# Designing an antibody Fv against Enterocin A Immunity

The target is Enterocin A Immunity, from Enterococcaceae.

Target sequence: MKDIKILKTQYQILLDNLIHYGDKSNIPQIQTIKYILNLLDSNPDMTQIKTMNESLYPPRGGLGEFYVWDDDYDKRIDLNEPIDKAKSITWEILMKD

Starting Fv, numbered sequentially along each chain: VH: QVQLQQPGAELVKPGASVKLSCKASGYTSPKHFIHWVKQRPGRGLEWIGRIAQNGFNRKYNEKFKSKATLTVDKPSSTAYMQLSSLTSEDSAVYYCARDDSNKHLGLGYWGQGTTLTVSS VL: QAVVTQESALTTSPGETVTLTCRSSTGAITTSNNLNWVQEKPDHLFTGLIGGISNRTPGVPARFSGSLIGDKAALTITGAQTEDEAIYFCALEIGYHHVFGGGTKLTVL

Predicted starting complex, target first:
Amino acid sequence: MKDIKILKTQYQILLDNLIHYGDKSNIPQIQTIKYILNLLDSNPDMTQIKTMNESLYPPRGGLGEFYVWDDDYDKRIDLNEPIDKAKSITWEILMKD
Amino acid sequence: QVQLQQPGAELVKPGASVKLSCKASGYTSPKHFIHWVKQRPGRGLEWIGRIAQNGFNRKYNEKFKSKATLTVDKPSSTAYMQLSSLTSEDSAVYYCARDDSNKHLGLGYWGQGTTLTVSS
Amino acid sequence: QAVVTQESALTTSPGETVTLTCRSSTGAITTSNNLNWVQEKPDHLFTGLIGGISNRTPGVPARFSGSLIGDKAALTITGAQTEDEAIYFCALEIGYHHVFGGGTKLTVL
Repeated sequence: MKDIKILKTQYQILLDNLIHYGDKSNIPQIQTIKYILNLLDSNPDMTQIKTMNESLYPPRGGLGEFYVWDDDYDKRIDLNEPIDKAKSITWEILMKD
Repeated sequence: QVQLQQPGAELVKPGASVKLSCKASGYTSPKHFIHWVKQRPGRGLEWIGRIAQNGFNRKYNEKFKSKATLTVDKPSSTAYMQLSSLTSEDSAVYYCARDDSNKHLGLGYWGQGTTLTVSS
Repeated sequence: QAVVTQESALTTSPGETVTLTCRSSTGAITTSNNLNWVQEKPDHLFTGLIGGISNRTPGVPARFSGSLIGDKAALTITGAQTEDEAIYFCALEIGYHHVFGGGTKLTVL
């Protein structure tokens, strides 16, 4: 299914950026995304993956507060564009009717 | 043009919570940030935090991280700020403001502000 | 704790050029910073003027310009008008936060 391929790509982007730029507060999101990627490779349960995606965005902390800082504003925008896109694409696939 | 609509006033009791709204009209993009700013008489402006209009990129001033919770309702283009455990120190005018470019520069567009009164 | 400092008050006359400044306790303000200028007119009417040091918000009159002067950011009003009487705030993005200056009350006599 094309959506599964898209989800794998976008979650890998999020994972790579969390590993490279994240801190200890992001360990739960890293673990959750690794588990999502494993499910997408083997036994995709879209209801389970939807629930896990929601857990990435608690009201405080989580992926919603993950943002890569750089003192150079233009570089900061470039670093965050793929992250923001991946959040939106995964949400749109999993969370809309 | 871009307009941000806020209710003019809210009256609440100490200890309660309130949810302030900021409805954007005109051109909107999921990448634009809505900023929240507190103004008390004679105390200048304090930045509370920001949230992207798609709801998935948010940051808080540490001073307010236990007080304020930012959310967005994407279909209505409405940002919300919930203030919890209200005290008299929370009585202020609260503004929402939006950046004025796709590069998230500037605080170009402001709402009229909501005057919050916390009174027993 | 970052502190952003502005002149408390300035007086000018119609037709004159006036420059407001904004200084950061964390060091020099540079072209890599997101520094904004905002105007507050009576009855809490806020309007953004400048973003990212020098980028004028669409619709803002050309007499408003933003620049760097040494370590400080500057807002210059070239040919001040009576309606420019207002309070002007700068806001500097430091880390994830915006820090507002105390505001400069501009009087146009």

All structures and binding outcomes here come from computation, not measurement.

## CDR-H2 and its neighbors

The first variant is VH F56R+R58T. VH F56 rests against target Y57, K87 and W91, while VH R58 hydrogen-bonds to the target backbone at P58, P59, G61 and G64. The result is a much looser predicted binder than the parent, the best design so far. No reliable pose emerges, but losing both a hydrophobic contact and a long hydrogen-bond donor is plausibly costly.

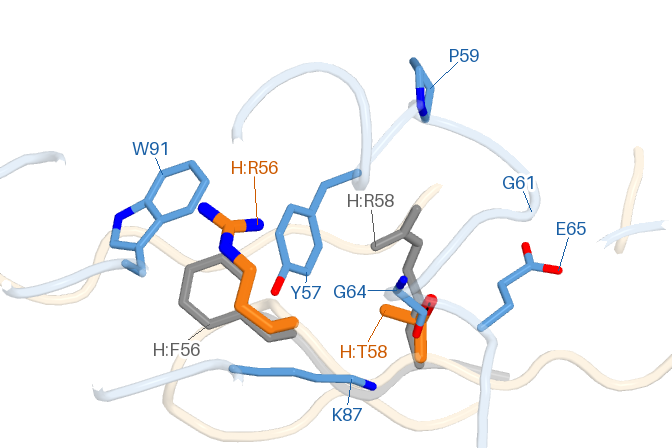
VH F56R+R58T near target Y57, G64 and W91, with old side chains gray, new ones orange and target residues blue. In every panel, a dashed line is a polar contact in that particular model; some don't hold up in repeat predictions, and the text doesn't count them.

VH R58T+K103N pairs the same arginine replacement with a change at VH K103, whose backbone hydrogen-bonds to target Y73. The model estimates sharply diminished binding. The pose is again uncertain, and the shared threonine may be too short to reach the target loop.

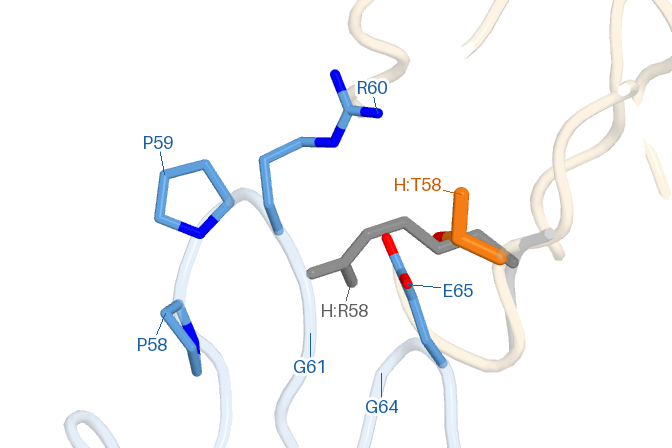
VH R58T beside target P58 through G61.

VH R50I+R58F replaces the loop-binding arginine and VH R50, which only grazes target Y67. Predicted binding is worse than the parent's. VH I50 makes no lasting contact. VH F58 lies against target P59, R60, G64 and E65 and keeps the backbone bond to G64, but its ring cannot donate the arginine's hydrogen bonds, which may matter.

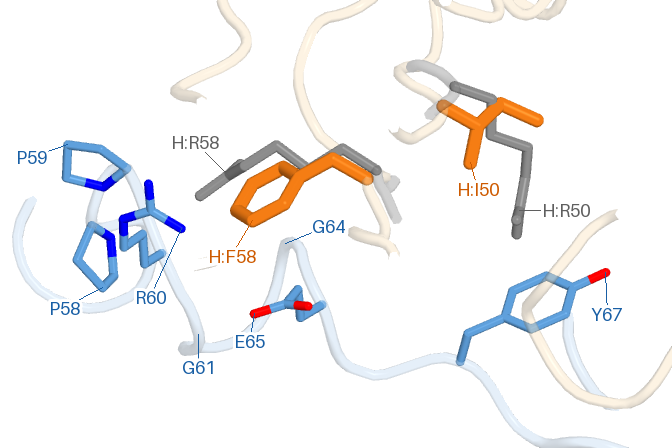
VH R50I+R58F near target P59, G64 and Y67.

VH R58Q+L105I changes that arginine along with VH L105, which leans on target Y73. Against the parent, the prediction is weaker. Without a dependable pose, the cause stays open.

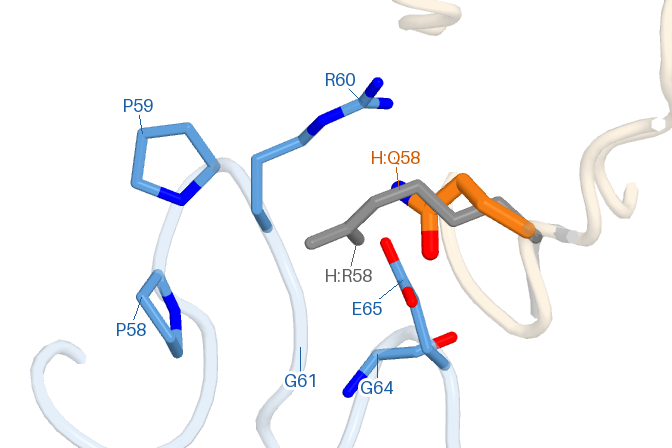
VH R58Q beside target P58, P59 and G64.

## CDR-L1 and the heavy-chain loops

VL S32Y alters a serine that touches target D72 and bonds backbone to backbone with Y73. This variant is a looser predicted binder than the parent. It cannot be placed with confidence, though a large ring may crowd this spot.

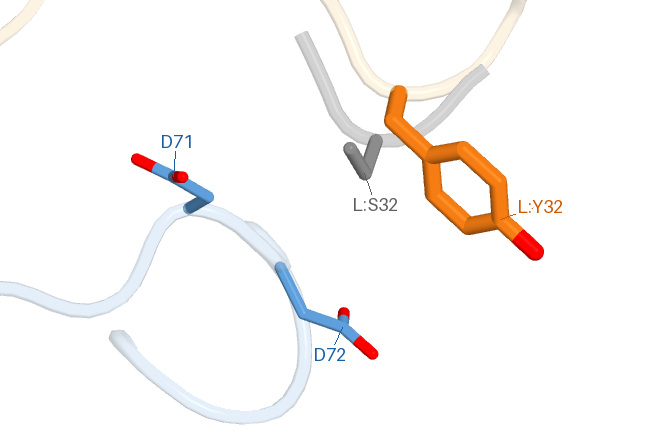
VL S32Y near target D71 and D72.

VH F56Y+R58K conservatively changes the ring on target Y57 and W91 and the arginine on the P58–G61 loop. The model estimates a steep drop in binding. No clear pose explains it, but retaining aromatic character and positive charge is apparently not enough.

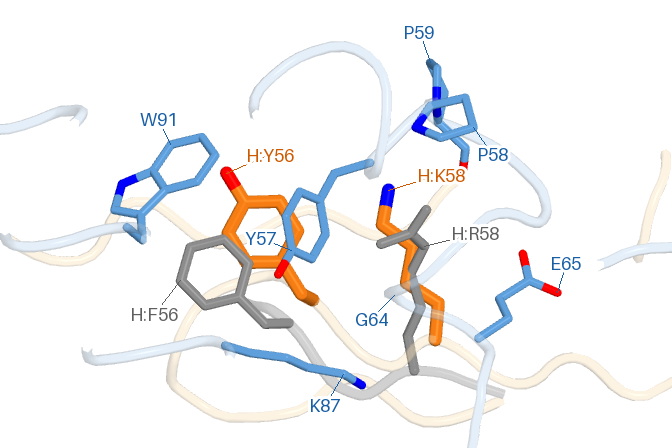
VH F56Y+R58K laid onto the earlier design's pose, near target Y57, G64 and W91.

VH N57F+R58Y replaces the same arginine and VH N57, which hydrogen-bonds to target D84. Predicted binding is better than the parent's, so this becomes the parent. VH F57 nestles against target Y67, I83, D84 and K87. VH Y58 covers target G64 and E65, keeps the G64 backbone bond and hydrogen-bonds to the P58 backbone. Nearby, VH N54 bonds to target D84 and VH K59 forms a salt bridge with target E65. Tyrosine probably suits the loop by combining a flat surface with a donor, although neither mutation is tested alone.

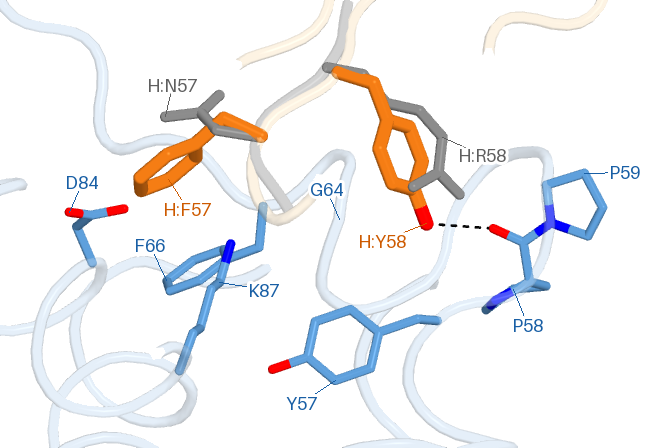
VH N57F+R58Y near target P58, G64, D84 and K87.

VH F56V+L105S shrinks two side chains, the first now touching target Y57, K87, S88 and W91, the second target Y73. Relative to the parent, predicted binding is far weaker. The pose is unresolved, but both changes remove hydrophobic surface.

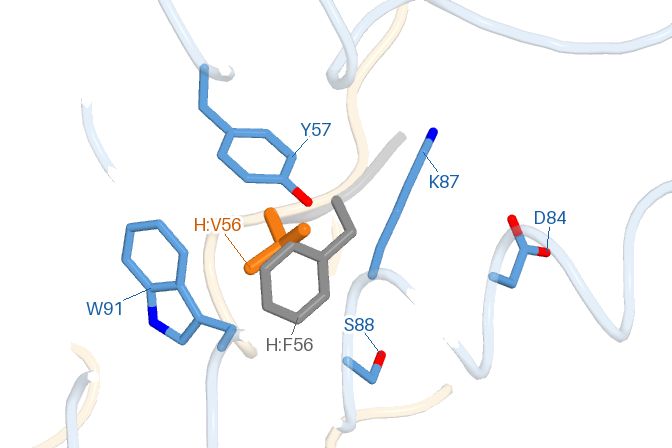
VH F56V near target Y57, K87 and W91.

VH F56L changes only that phenylalanine, whose backbone also bonds to target K87. The result is a much tighter predicted binder and the new parent. VH L56 touches just target Y57 and W91. VH Y58 gains contact with target R60, and VH K59 and Y60 add contacts with target E65. Meanwhile VH F57 leaves target Y67 and I83, and VH N54 loses target D84. Leucine may fit the aromatic patch in a way that lets the rest of CDR-H2 settle better.

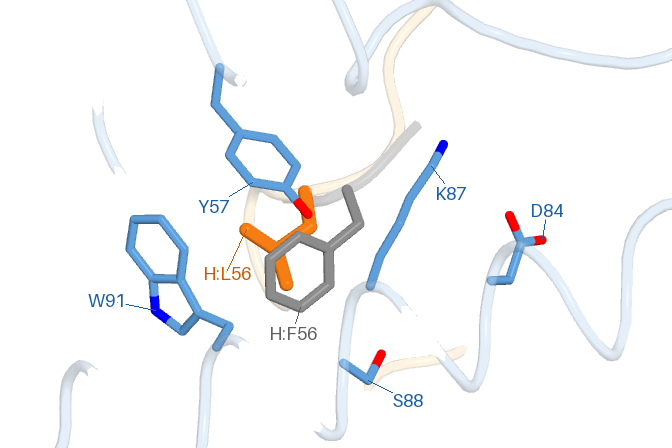
VH F56L near target Y57 and W91.

VH F57Y+H104E alters the ring on target D84 and K87, plus a histidine that now touches target Y73 and hydrogen-bonds to D74. The model estimates greatly reduced binding. VH Y57 gains hydrogen bonds to target D84, but VH E104 brings a negative charge near that same aspartate. VH Y60 also loses its bonds to target P59 and E65. Charge repulsion is a likely contributor, though the tyrosine may share responsibility.

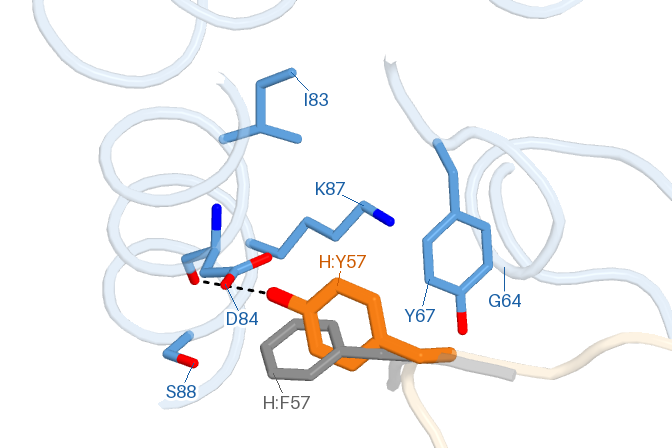
VH F57Y near target Y67, D84 and K87.

## CDR-L1, CDR-L3 and CDR-H3

VL S32G+Y96A trims the serine beside target D72 and Y73 and a tyrosine lying on target Y67 and W69. Predicted binding is better than the parent's, and both mutations carry forward. The VL G32 backbone hydrogen-bonds to target R76, and VL A96 still touches target Y67. VH Y60 regains packing on target E65, as does VH L105 on target Y73. Less bulk may let the Fv seat more comfortably, but the credit belongs to the pair.

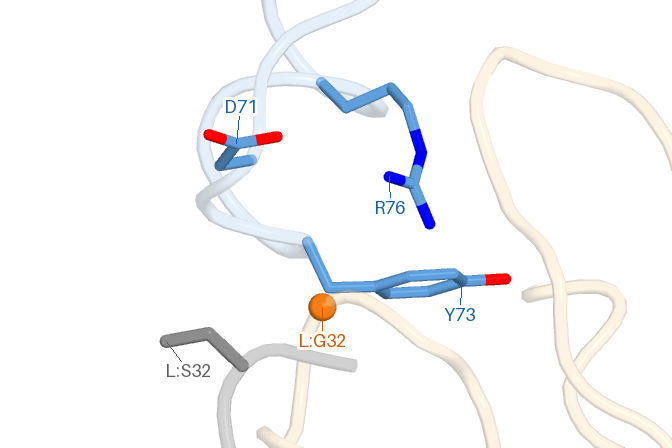
VL S32G near target Y73 and R76, with the old binder laid onto the new pose.

VH N102D+H104I changes an asparagine with no persistent contact and a histidine that now only brushes target Y73. Compared with the parent, the prediction is far weaker. Neither new residue engages the target steadily. Elsewhere, VL G32 trades its bond to target R76 for one to Y73, VL A96 shifts from target Y67 to W69, and VH K59 loses its bond to target E65. The effect may be indirect, since these contacts hardly explain its size.

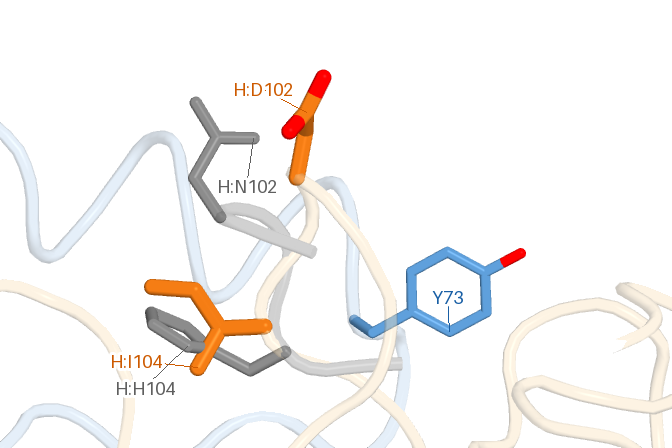
VH N102D+H104I near target Y73.

VL G32L+G95D adds side chains to the glycine bonded to target R76 and to one skimming target W69. This makes a looser predicted binder than the parent. VL L32 reverts to serine-like contacts with target D72 and Y73, while VL D95 remains marginal. VH K59 and Y60 lose contacts with target E65. Together with the tyrosine result, this suggests that VL 32 prefers to stay small.

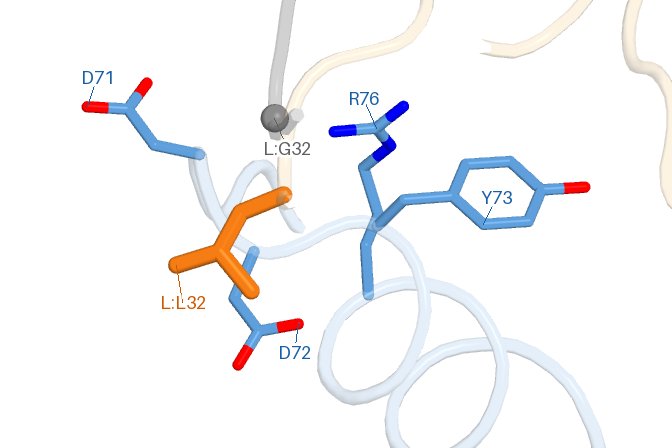
VL G32L near target D72, Y73 and R76.

VL N34Y+A96I enlarges residues touching target Y73 and Y67, respectively. The model estimates a large loss of binding. VL Y34 still meets target Y73, but VL I96 only glances off target Y67 and W69. VH K103 loses its bond to target Y73, and VH Y60 its packing on target E65. The extra bulk may nudge the Fv out of position.

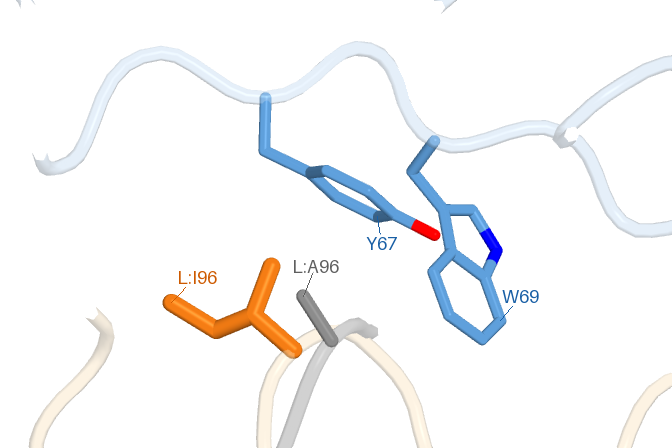
VL A96I near target Y67 and W69.

## VH positions 56 to 58

VH L56I+F57Y changes the residues on target Y57/W91 and D84/K87, respectively. Predicted binding is much worse than the parent's, and no trustworthy pose results. Like valine, isoleucine branches next to the backbone, which may fit poorly. However, the tyrosine has now appeared in two weakened variants, so either mutation could be responsible.

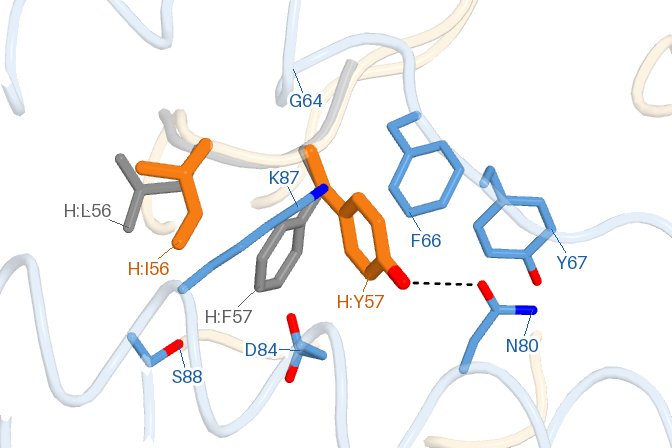
VH L56I+F57Y near target D84, K87 and S88.

VH F57Q+Y58H replaces the ring on target D84 and K87 and the ring spanning target P58, G64 and E65. Versus the parent, predicted binding is weaker. VH Q57 hydrogen-bonds to target D84. VH H58 keeps the target G64 and E65 contacts but bonds to the G61 backbone instead of P58. VH K59 swaps its backbone-directed bond for a salt bridge with target E65, while VH Y60 lets go of that residue. The new polar contacts apparently do not replace the fit of the larger rings.

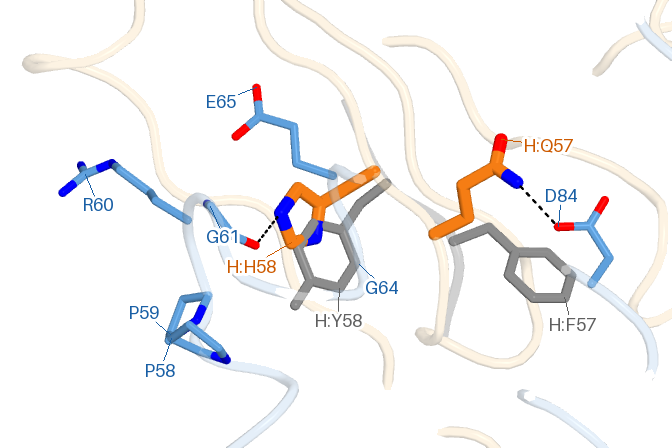
VH F57Q+Y58H near target P58, G61, E65 and D84.

## The whole interface

The best design carries VH F56L+N57F+R58Y and VL S32G+Y96A. It has a confidently modelled interface and is predicted to bind far better than the start.

Final Fv: VH: QVQLQQPGAELVKPGASVKLSCKASGYTSPKHFIHWVKQRPGRGLEWIGRIAQNGLFYKYNEKFKSKATLTVDKPSSTAYMQLSSLTSEDSAVYYCARDDSNKHLGLGYWGQGTTLTVSS VL: QAVVTQESALTTSPGETVTLTCRSSTGAITTGNNLNWVQEKPDHLFTGLIGGISNRTPGVPARFSGSLIGDKAALTITGAQTEDEAIYFCALEIGAHHVFGGGTKLTVL

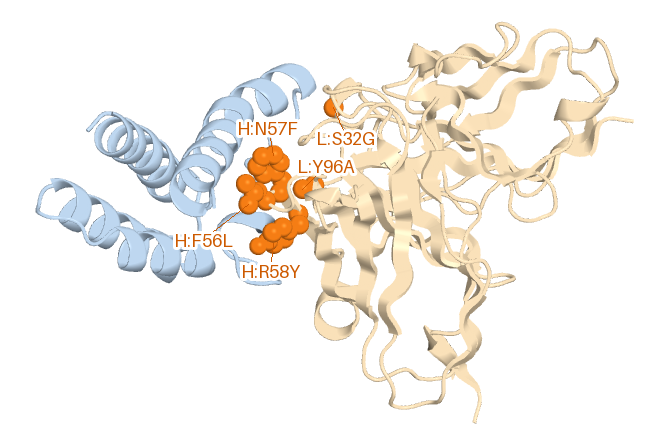
The final complex, with the target pale blue, the binder pale orange and side chains that differ from the start as orange spheres.

The predictions favor leucine at VH 56 against target Y57 and W91, the only gain traced to a single mutation. They also favor phenylalanine at VH 57 against target D84 and K87, paired with tyrosine at VH 58, which both covers target G64 and E65 and donates a hydrogen bond to the P58 backbone. VH K59 and framework residues Y60, K65, A68 and T69 extend that hold across target P59, R60 and E65.

On the other side, the predictions favor small residues at VL 32 and 96, beside target R76 and Y67. The best design also retains VH K103, VH L105 and VL N34 around target Y73, and VL E93, which touches target W69 and forms a salt bridge with R76.

The changes to avoid are mostly inferred from paired mutations: beta-branched or polar residues at VH 56, tyrosine at VH 57, shorter or purely nonpolar replacements at VH 58, acidic additions to CDR-H3, and extra bulk at VL 32, 34 or 96.